The target is an antirestriction protein from an unclassified Paraburkholderia, possibly a single domain of it.

Target sequence: MARKKPAGIVAKLVPESRRLRFLPKMLGKFLWPVAENLVYSCAAKLSPEYAHGAWNFYELSNGSFYLAPRAPERMTLRIEGNQFDSTMSADAAGITISLFVLNRLIWTIHEQGGNYDPQVEQYYALREYAKQHAEGGLILRAID

Starting nanobody, numbered sequentially rather than by an antibody scheme: EVQLVESGGGLVQAGGSLRLSCVASGITSNINNMAWYRQPPGNERDWVATIFGDLTVYADSVKGRFTVSRDNAKNTLYLQMNSLEPEDTATYYCWDINEQIWGQGTLVTVSS

In silico complex, binder last:
């Protein structure tokens, strides 16, 4: 009887008491304010329903993370460059937005000759979680 | 090989304004990804503002009063500080995000 089947990647909601330390933990003291701001501005750019509500933070068991809006339950993302215009859950939208933000961090650091390796690792770790997500097909198409 | 030098600090009365400068020098220096931090007397360095590519972000305590800008021709980062309060008293440091270096700091004292 094989009881060693690998577990999937687990997302754990970050409780309110740990929110202030979470993004500095994941991104360091210098990138976290930029990343958080980019998440909110990316949400506003890509989704007509975005209404500046509260966000949940999720830590992944493989070392990455993402942010997702608490409301609305479903959001339309419109991404002209990928010819993407579809509605998905707020959770899937959050993963998609977080992938775009990590990619933006990577390219902006790369353009200046900085070390972006940690953000590349975070990007691909989040992308692995997206592959197992129920809406993974939509997420992966949105970032293609 | 990259160096950062802050200037523009001094004594100012509450409600006043100061403009800080951070000049980056060195063969490969640039100012695209920079931050301002401050260290109040006897405390740790606190984040103030970041300029990251074309994005600027501010700590809540300074939002609306402080503005970050840059002059690429002079390789200089600026912090415009308006409506200064005694709680803004600190040594101000610029930080290069890519090179991971600090400047030497410039002292700002806001008198009540």
């Amino acid at each position: 009887m094989a009881r060693k089947k690998p577990a999937g990647i687990v997302a754990k909601l970050v409780p309110e008491s740990r929110r202030l330390r979470f993004l500095p933990k994941m991104l360091g003291k210098f990138l976290w304010p930029v990343a958080e701001n980019l998440v909110y501005s990316c949400a506003a750019k890509l989704s007509p329903e975005y209404a500046h509500g509260a966000w949940n933070f999720y830590e992944l068991s493989n070392g990455s993370f993402y942010l997702a809006p608490r409301a609305p339950e479903r959001m339309t993302l419109r991404i002209e460059g990928n010819q993407f215009d579809s509605t998905m859950s707020a959770d899937a939208a959050g993963i998609t937005i977080s992938l775009f933000v990590l990619n933006r961090l990577i390219w902006t650091i790369h353009e200046q000759g900085g070390n972006y390796d940690p953000q590349v690792e975070q990007y691909y770790a989040l992308r692995e979680y997206a592959k197992q997500h129920a809406e993974g097909g939509l997420i992966l198409r949105a970032i293609d | 090989e990259v160096q950062l030098v802050e200037s523009g600090g001094g004594l100012v009365q509450a409600g006043g304004s100061l403009r800080l400068s951070c000049v980056a020098s060195g063969i490969t220096s640039n100012i695209n990804n920079m931050a301002w931090y401050r260290q109040p007397p006897g405390n740790e360095r606190d984040w103030v503002a970041t300029i990251f590519g074309d994005l600027t972000v501010y700590a809540d305590s300074v939002k609306g009063r402080f503005t970050v800008s840059r002059d690429n021709a002079k390789n200089t980062l600026y912090l415009q500080m308006n409506s200064l309060e005694p709680e803004d008293t600190a040594t101000y440091y610029c930080w290069d995000i890519n090179e991971q270096i600090w400047g030497q700091g410039t002292l700002v004292t806001v008198s009540s």

All structures and effects on binding described here were computed, and none was measured in a laboratory.

## Trial 1: N98P

In the binder's CDR3, Asn98 hydrogen-bonded to the backbone of target Gln112 and lay against target Gly114. Replacing it with proline was predicted to impair binding severely, and the starting design was kept. The variant could not be placed on the target with confidence. Proline restricts the backbone and cannot donate a hydrogen bond, so it may have disturbed the loop's shape as well as removing a polar contact.

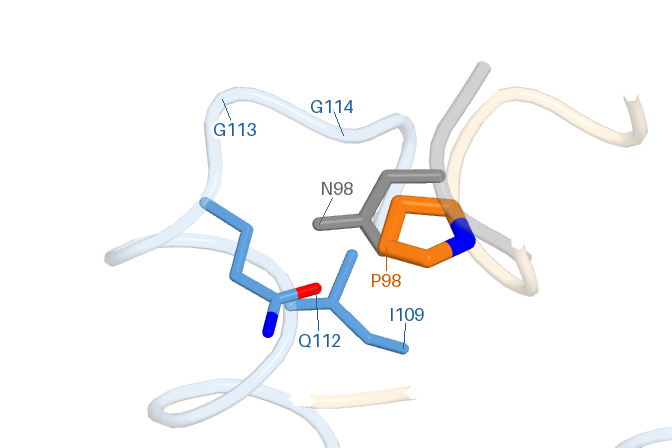
N98P is shown near target Ile109, Gln112, Gly113 and Gly114, with the old side chain gray, the new one orange and target residues blue. Throughout, dashed lines are the polar contacts of just the one model drawn; the text counts only contacts that most of the models share.

## Trial 2: F52V

Binder Phe52, in CDR2, rested on a largely hydrophobic patch formed by the target's helical residues Leu31, Val34, Leu105, Thr108 and Ile109. With valine there, predicted affinity fell sharply, and the mutation was dropped. No reliable binding pose emerged. Valine is also hydrophobic, but it was probably too short to span a patch that the aromatic ring had covered.

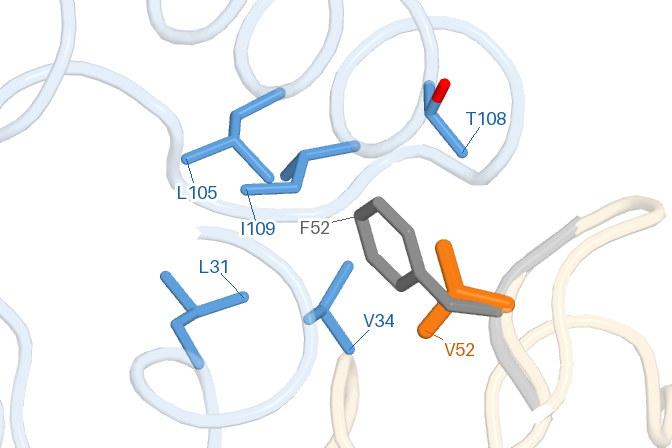
F52V, laid onto the earlier design's pose, is shown with target Leu31, Val34, Leu105, Thr108 and Ile109.

## Trial 3: L55K

This CDR2 mutation replaced a leucine that packed against target Leu38. Predicted affinity decreased, so Leu55 stayed. The lysine still touched Leu38 and added hydrogen bonds to target Asn37 and Ser41, while binder Asn98 came to rest against target Gln112. Exposed hydrogen bonds compete with water, and these may not have repaid the cost of putting a flexible, charged side chain beside a hydrophobic one.

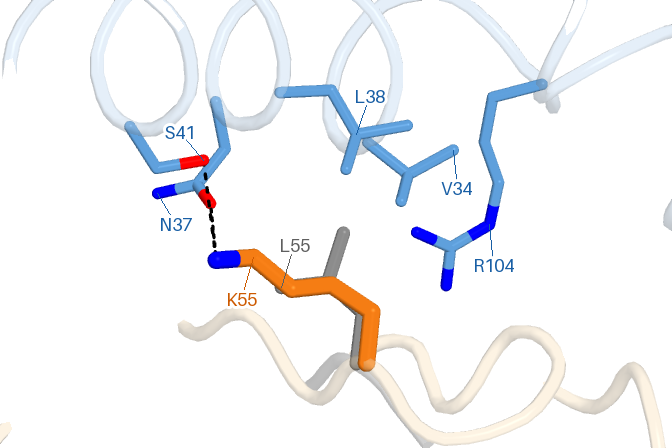
L55K is shown with target Val34, Asn37, Leu38, Ser41 and Arg104.

## Trial 4: V57S

Binder Val57, also in CDR2, lay against target Asn37. Serine was predicted to impair binding greatly and was not kept. The model found no convincing pose for this variant. Although the neighboring asparagine is polar, the position seems to need nonpolar bulk, which a small hydroxyl-bearing side chain cannot supply.

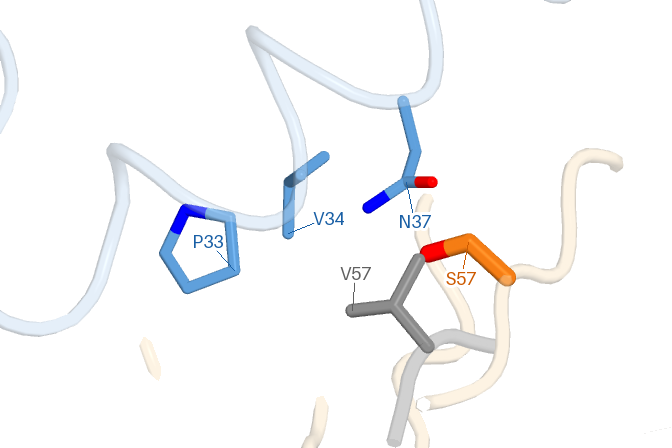
V57S is shown with target Pro33, Val34 and Asn37.

## Trial 5: N33I

In CDR1, binder Asn33 only grazed target Thr108, Ile109 and Gln112. Isoleucine was predicted to improve binding, and this variant became the best design so far. Ile33 packed against Gln112. Elsewhere, binder Asn30 gained a hydrogen bond to the backbone of Gln112, and binder Ile97 met target Phe30. The branched side chain probably filled a loosely occupied space in this pose and helped its neighbors settle.

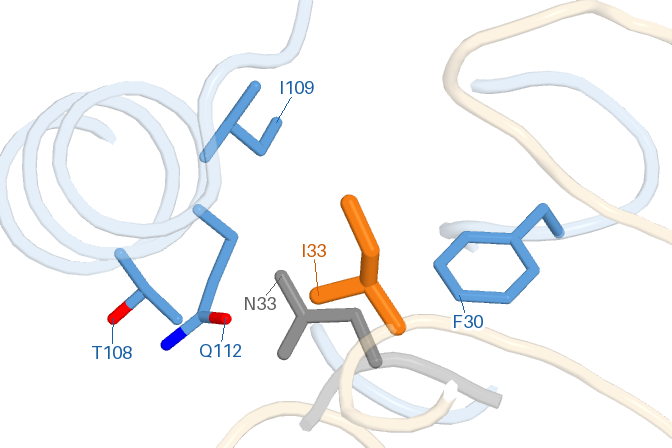
N33I is shown with target Phe30, Thr108, Ile109 and Gln112.

## Trial 6: E99R

This mutation reversed the charge of CDR3 residue Glu99, which had no consistent contact with the target. Predicted affinity was essentially unchanged, and the glutamate was retained. Arginine found no lasting partner either, although binder Ile33 picked up a contact with target Phe30. In this pose, the position was apparently too far from the target for its charge to matter much.

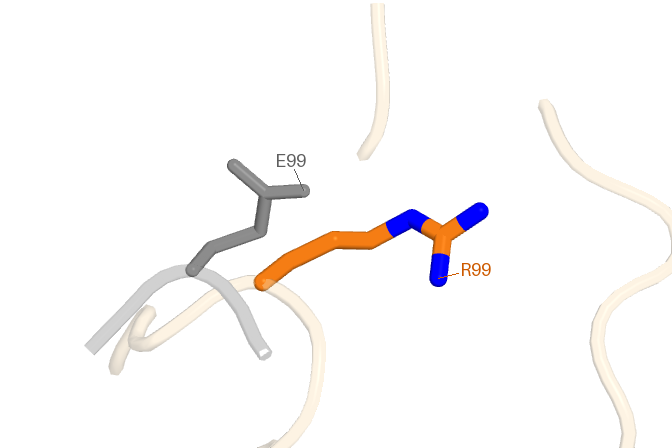
E99R is shown with no target residue close enough to be drawn.

## Trial 7: I33S/F52W/V57L

Three binder residues changed together. Ile33 had packed against target Gln112, Phe52 against the hydrophobic patch, and Val57 against target Pro33, Val34 and Asn37. Predicted affinity fell far below that of the best design so far, and all three mutations were discarded.

Ser33 hydrogen-bonded to Gln112, Trp52 kept the patch contacts except for Ile109, and Leu57 touched the same residues as valine. Binder Asn30 lost its hydrogen bonds and packing with Gln112. A weaker hold on that glutamine or a poor fit of the larger ring could have contributed, but no single mutation could be blamed.

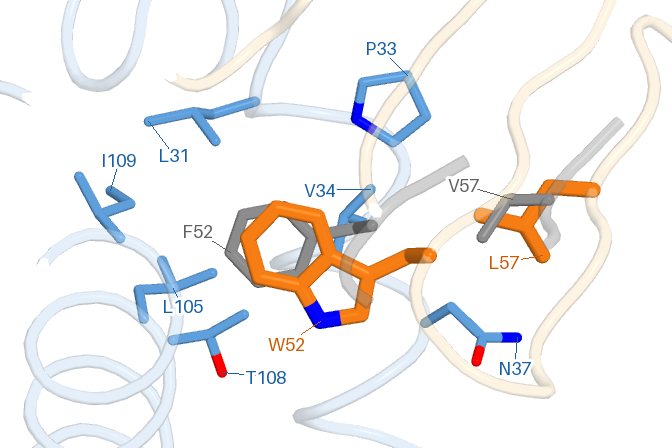
F52W and V57L are shown with target Leu31, Pro33, Val34, Asn37, Leu105, Thr108 and Ile109.

## Trial 8: V57F

Binder Val57, still resting on target Pro33, Val34 and Asn37, was changed to phenylalanine. Predicted affinity rose, and the mutation was carried forward. The ring gave up Pro33, kept Val34 and Asn37, and reached Leu38, which binder Leu55 no longer touched. Binder Ile97 gained a contact with target Ile109, while binder Asn30 lost its packing and one hydrogen bond with Gln112. Together with the serine result, this suggested that a broad nonpolar side chain suits this face of the target helix.

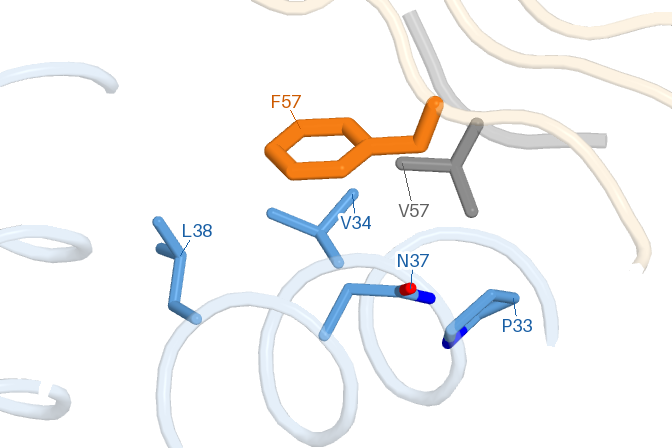
V57F is shown with target Pro33, Val34, Asn37 and Leu38.

## Trial 9: N98G

By this stage binder Asn98 had no persistent target contact. Its replacement with glycine brought a large decrease in predicted affinity, and the asparagine stayed. Gly98 only brushed target Gln112, Gly113 and Gly114.

Other contacts were reshuffled. The backbone of binder Asn32 bonded to Gln112, binder Tyr37 gained packing on target Phe30 while binder Ala35 and Thr50 lost it, and Phe52 traded target Leu31 for Leu38. These exchanges did not clearly explain the loss. Glycine may have loosened CDR3 in a way that this particular sequence could not accommodate.

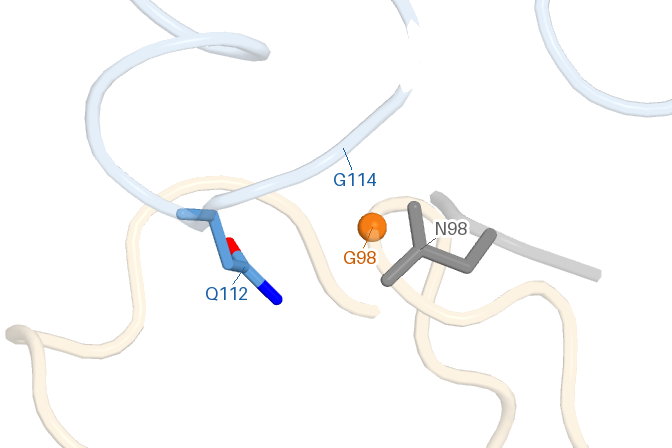
N98G is shown near target Gln112 and Gly114, with the old binder laid onto the new pose.

## Trial 10: T28G/I51V

Binder Thr28, in CDR1, had no regular target contact, and binder Ile51, in CDR2, made only glancing contact with target Phe30. Shortening both was predicted to improve binding, giving a new best design so far. Neither replacement engaged the target any more closely. However, binder Asn30 regained a hydrogen bond to target Gln112, and framework Tyr37 formed one with target Trp32. The benefit was probably indirect, perhaps through loop positioning, and could not be assigned to either mutation.

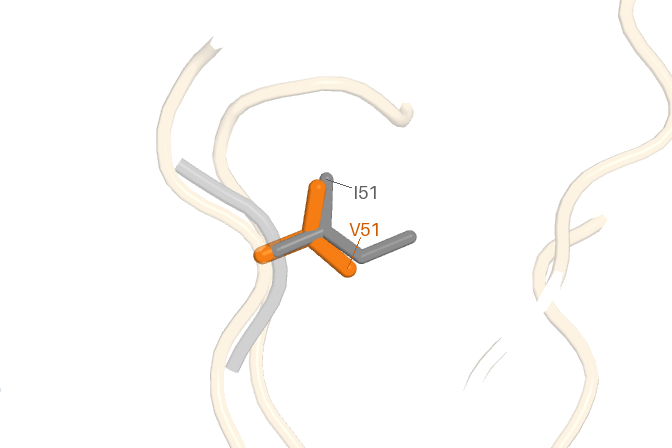
I51V is shown with no target residue near enough to be drawn.

## Trial 11: T56K

Binder Thr56 sat in CDR2 without a stable contact to the target. Predicted affinity increased with lysine, which was kept. Lys56 had no stable contact either, and the only addition was packing between binder Asn32 and target Gln112. The contacts offered little explanation for the gain.

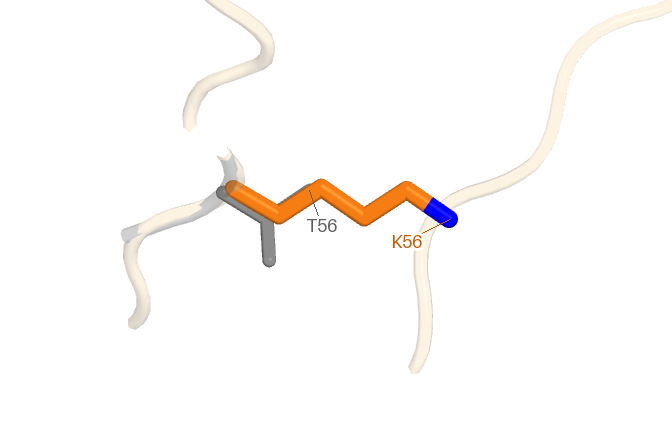
T56K is shown without target residues, none being close enough to draw.

## Trial 12: I33Y/N98G/E99R

Before these mutations, binder Ile33 packed against target Phe30 and Gln112, and Asn98 had no lasting contact. Binder Glu99 now lay against target Gly28 and Lys29 and hydrogen-bonded to the backbone of Lys29 and Phe30. The combination was predicted to improve binding and became the best design so far.

The pose shifted. Tyr33 rested on target Thr108, Gly98 skimmed Ile109, Gln112 and Gly114, and Arg99 packed against Gln112 and bonded to its backbone. Binder Tyr37 gained packing and a hydrogen bond to the backbone at target Phe30, and Phe52 reached Leu38. Binder Asn30 lost its bond to the Gln112 backbone, and Asn32 let go of that residue.

In earlier designs, N98G alone had been strongly unfavorable and E99R alone neutral. Glycine's flexibility may have become useful once arginine could reach Gln112, but the intervening mutations and Tyr33 could also have mattered.

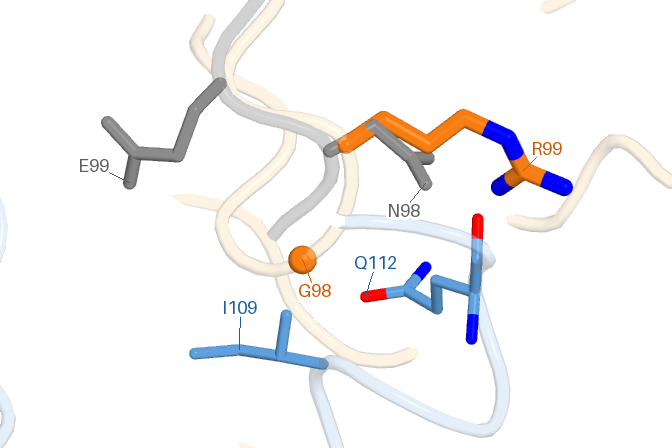
E99R and N98G are shown with target Ile109 and Gln112, with the old binder laid onto the new pose.

## Trial 13: F52Y

Binder Phe52 now packed against target Val34, Leu38, Arg104, Leu105 and Thr108. Adding a hydroxyl left predicted affinity about the same, so phenylalanine remained. Tyrosine preserved that packing and hydrogen-bonded to Thr108 and the backbone of Arg104. The shared ring probably did most of the work, with the new bonds roughly offsetting the cost of taking the hydroxyl out of water.

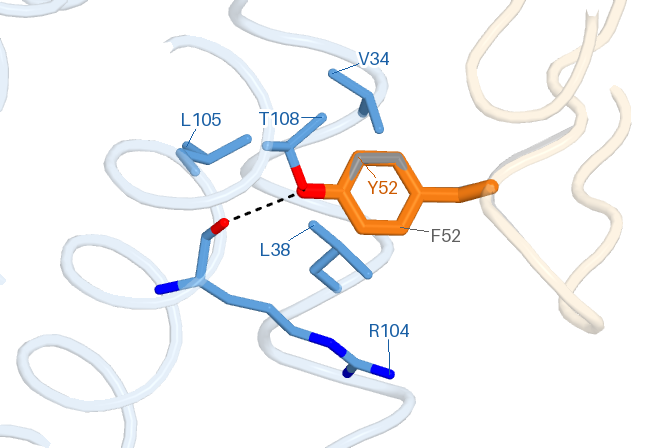
F52Y is shown with target Val34, Leu38, Arg104, Leu105 and Thr108.

## Trial 14: F57I/I97H

Binder Phe57 covered target Asn37, Leu38 and Ser41, while Ile97 in CDR3 touched target Val34. Changing both was predicted to impair binding substantially, and neither mutation was adopted.

In the altered pose, Ile57 contacted Pro33, Val34 and Asn37, as valine once had, and His97 lay against target Phe30. Binder Asn30 gained contacts with target Glu111 and Gln112. However, binder Tyr33 left Thr108, Trp47 left Pro33, and Tyr37 lost its bond to the Phe30 backbone. Losing the ring at 57 and making 97 more polar were both plausible causes, and this trial could not separate them.

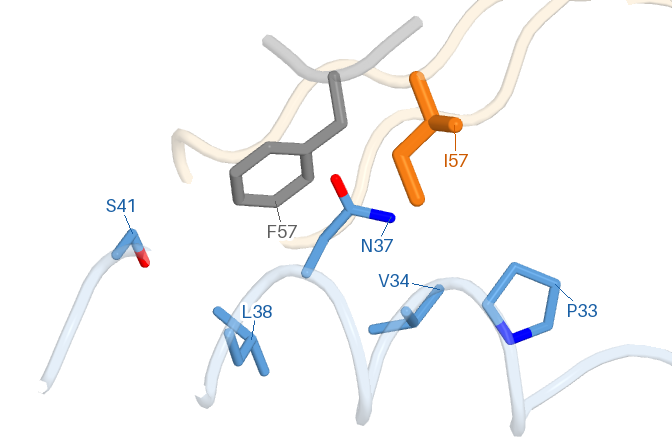
F57I is shown with target Pro33, Val34, Asn37, Leu38 and Ser41.

## Trial 15: Y33N

Binder Tyr33, which lay against target Thr108, was returned to the original asparagine. Predicted affinity hardly moved, and tyrosine was retained. Asn33 also packed against Thr108, and binder Gly98 gained a backbone-to-backbone hydrogen bond with target Gly114. The ring thus seemed dispensable in this pose, although asparagine had been less favorable than isoleucine in the earlier one.

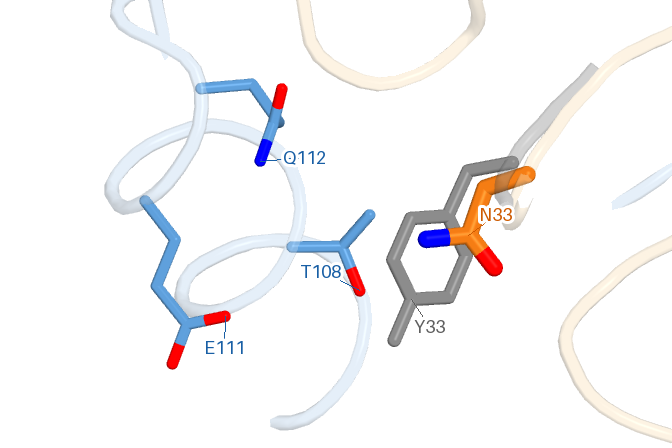
Y33N is shown with target Thr108, Glu111 and Gln112.

## The best design and what the predictions favor

The best design overall came from trial 12 and carried T28G/N33Y/I51V/T56K/V57F/N98G/E99R. Its predicted affinity was far higher than that of the starting nanobody, and its interface was modelled with confidence.

Final sequence: EVQLVESGGGLVQAGGSLRLSCVASGIGSNINYMAWYRQPPGNERDWVATVFGDLKFYADSVKGRFTVSRDNAKNTLYLQMNSLEPEDTATYYCWDIGRQIWGQGTLVTVSS

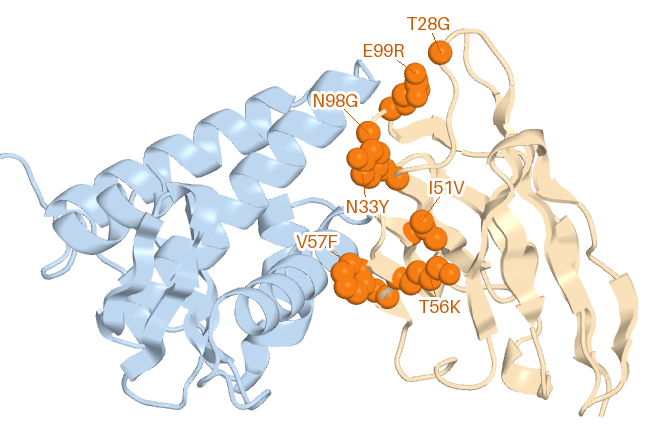
The whole final complex is shown with the target pale blue, the binder pale orange and side chains that differ from the start as orange spheres.

The predictions favor two aromatic side chains in CDR2. Binder position 52 takes phenylalanine or tyrosine against target Val34, Leu38, Arg104, Leu105 and Thr108, and position 57 does best with phenylalanine against Asn37, Leu38 and Ser41. In the final model, binder Thr50 and Ile97 also covered target Val34, and Trp47 met Pro33. Binder Tyr37, Arg45, Trp95 and Trp102 surrounded target Phe30, although these four were never varied.

Target Gln112 was the main polar partner, hydrogen-bonding with binder Asn30, Asp96 and Arg99. The predictions favor Gly98 and Arg99 only as part of the combination in which they were adopted, and accept either tyrosine or asparagine at 33 in that setting. They argue against small side chains at 52 or 57, lysine at 55 and proline at 98. Extra hydrogen bonds from CDR2 brought no predicted gain, so the predictions favor keeping the target's hydrophobic surface covered over adding polar contacts there.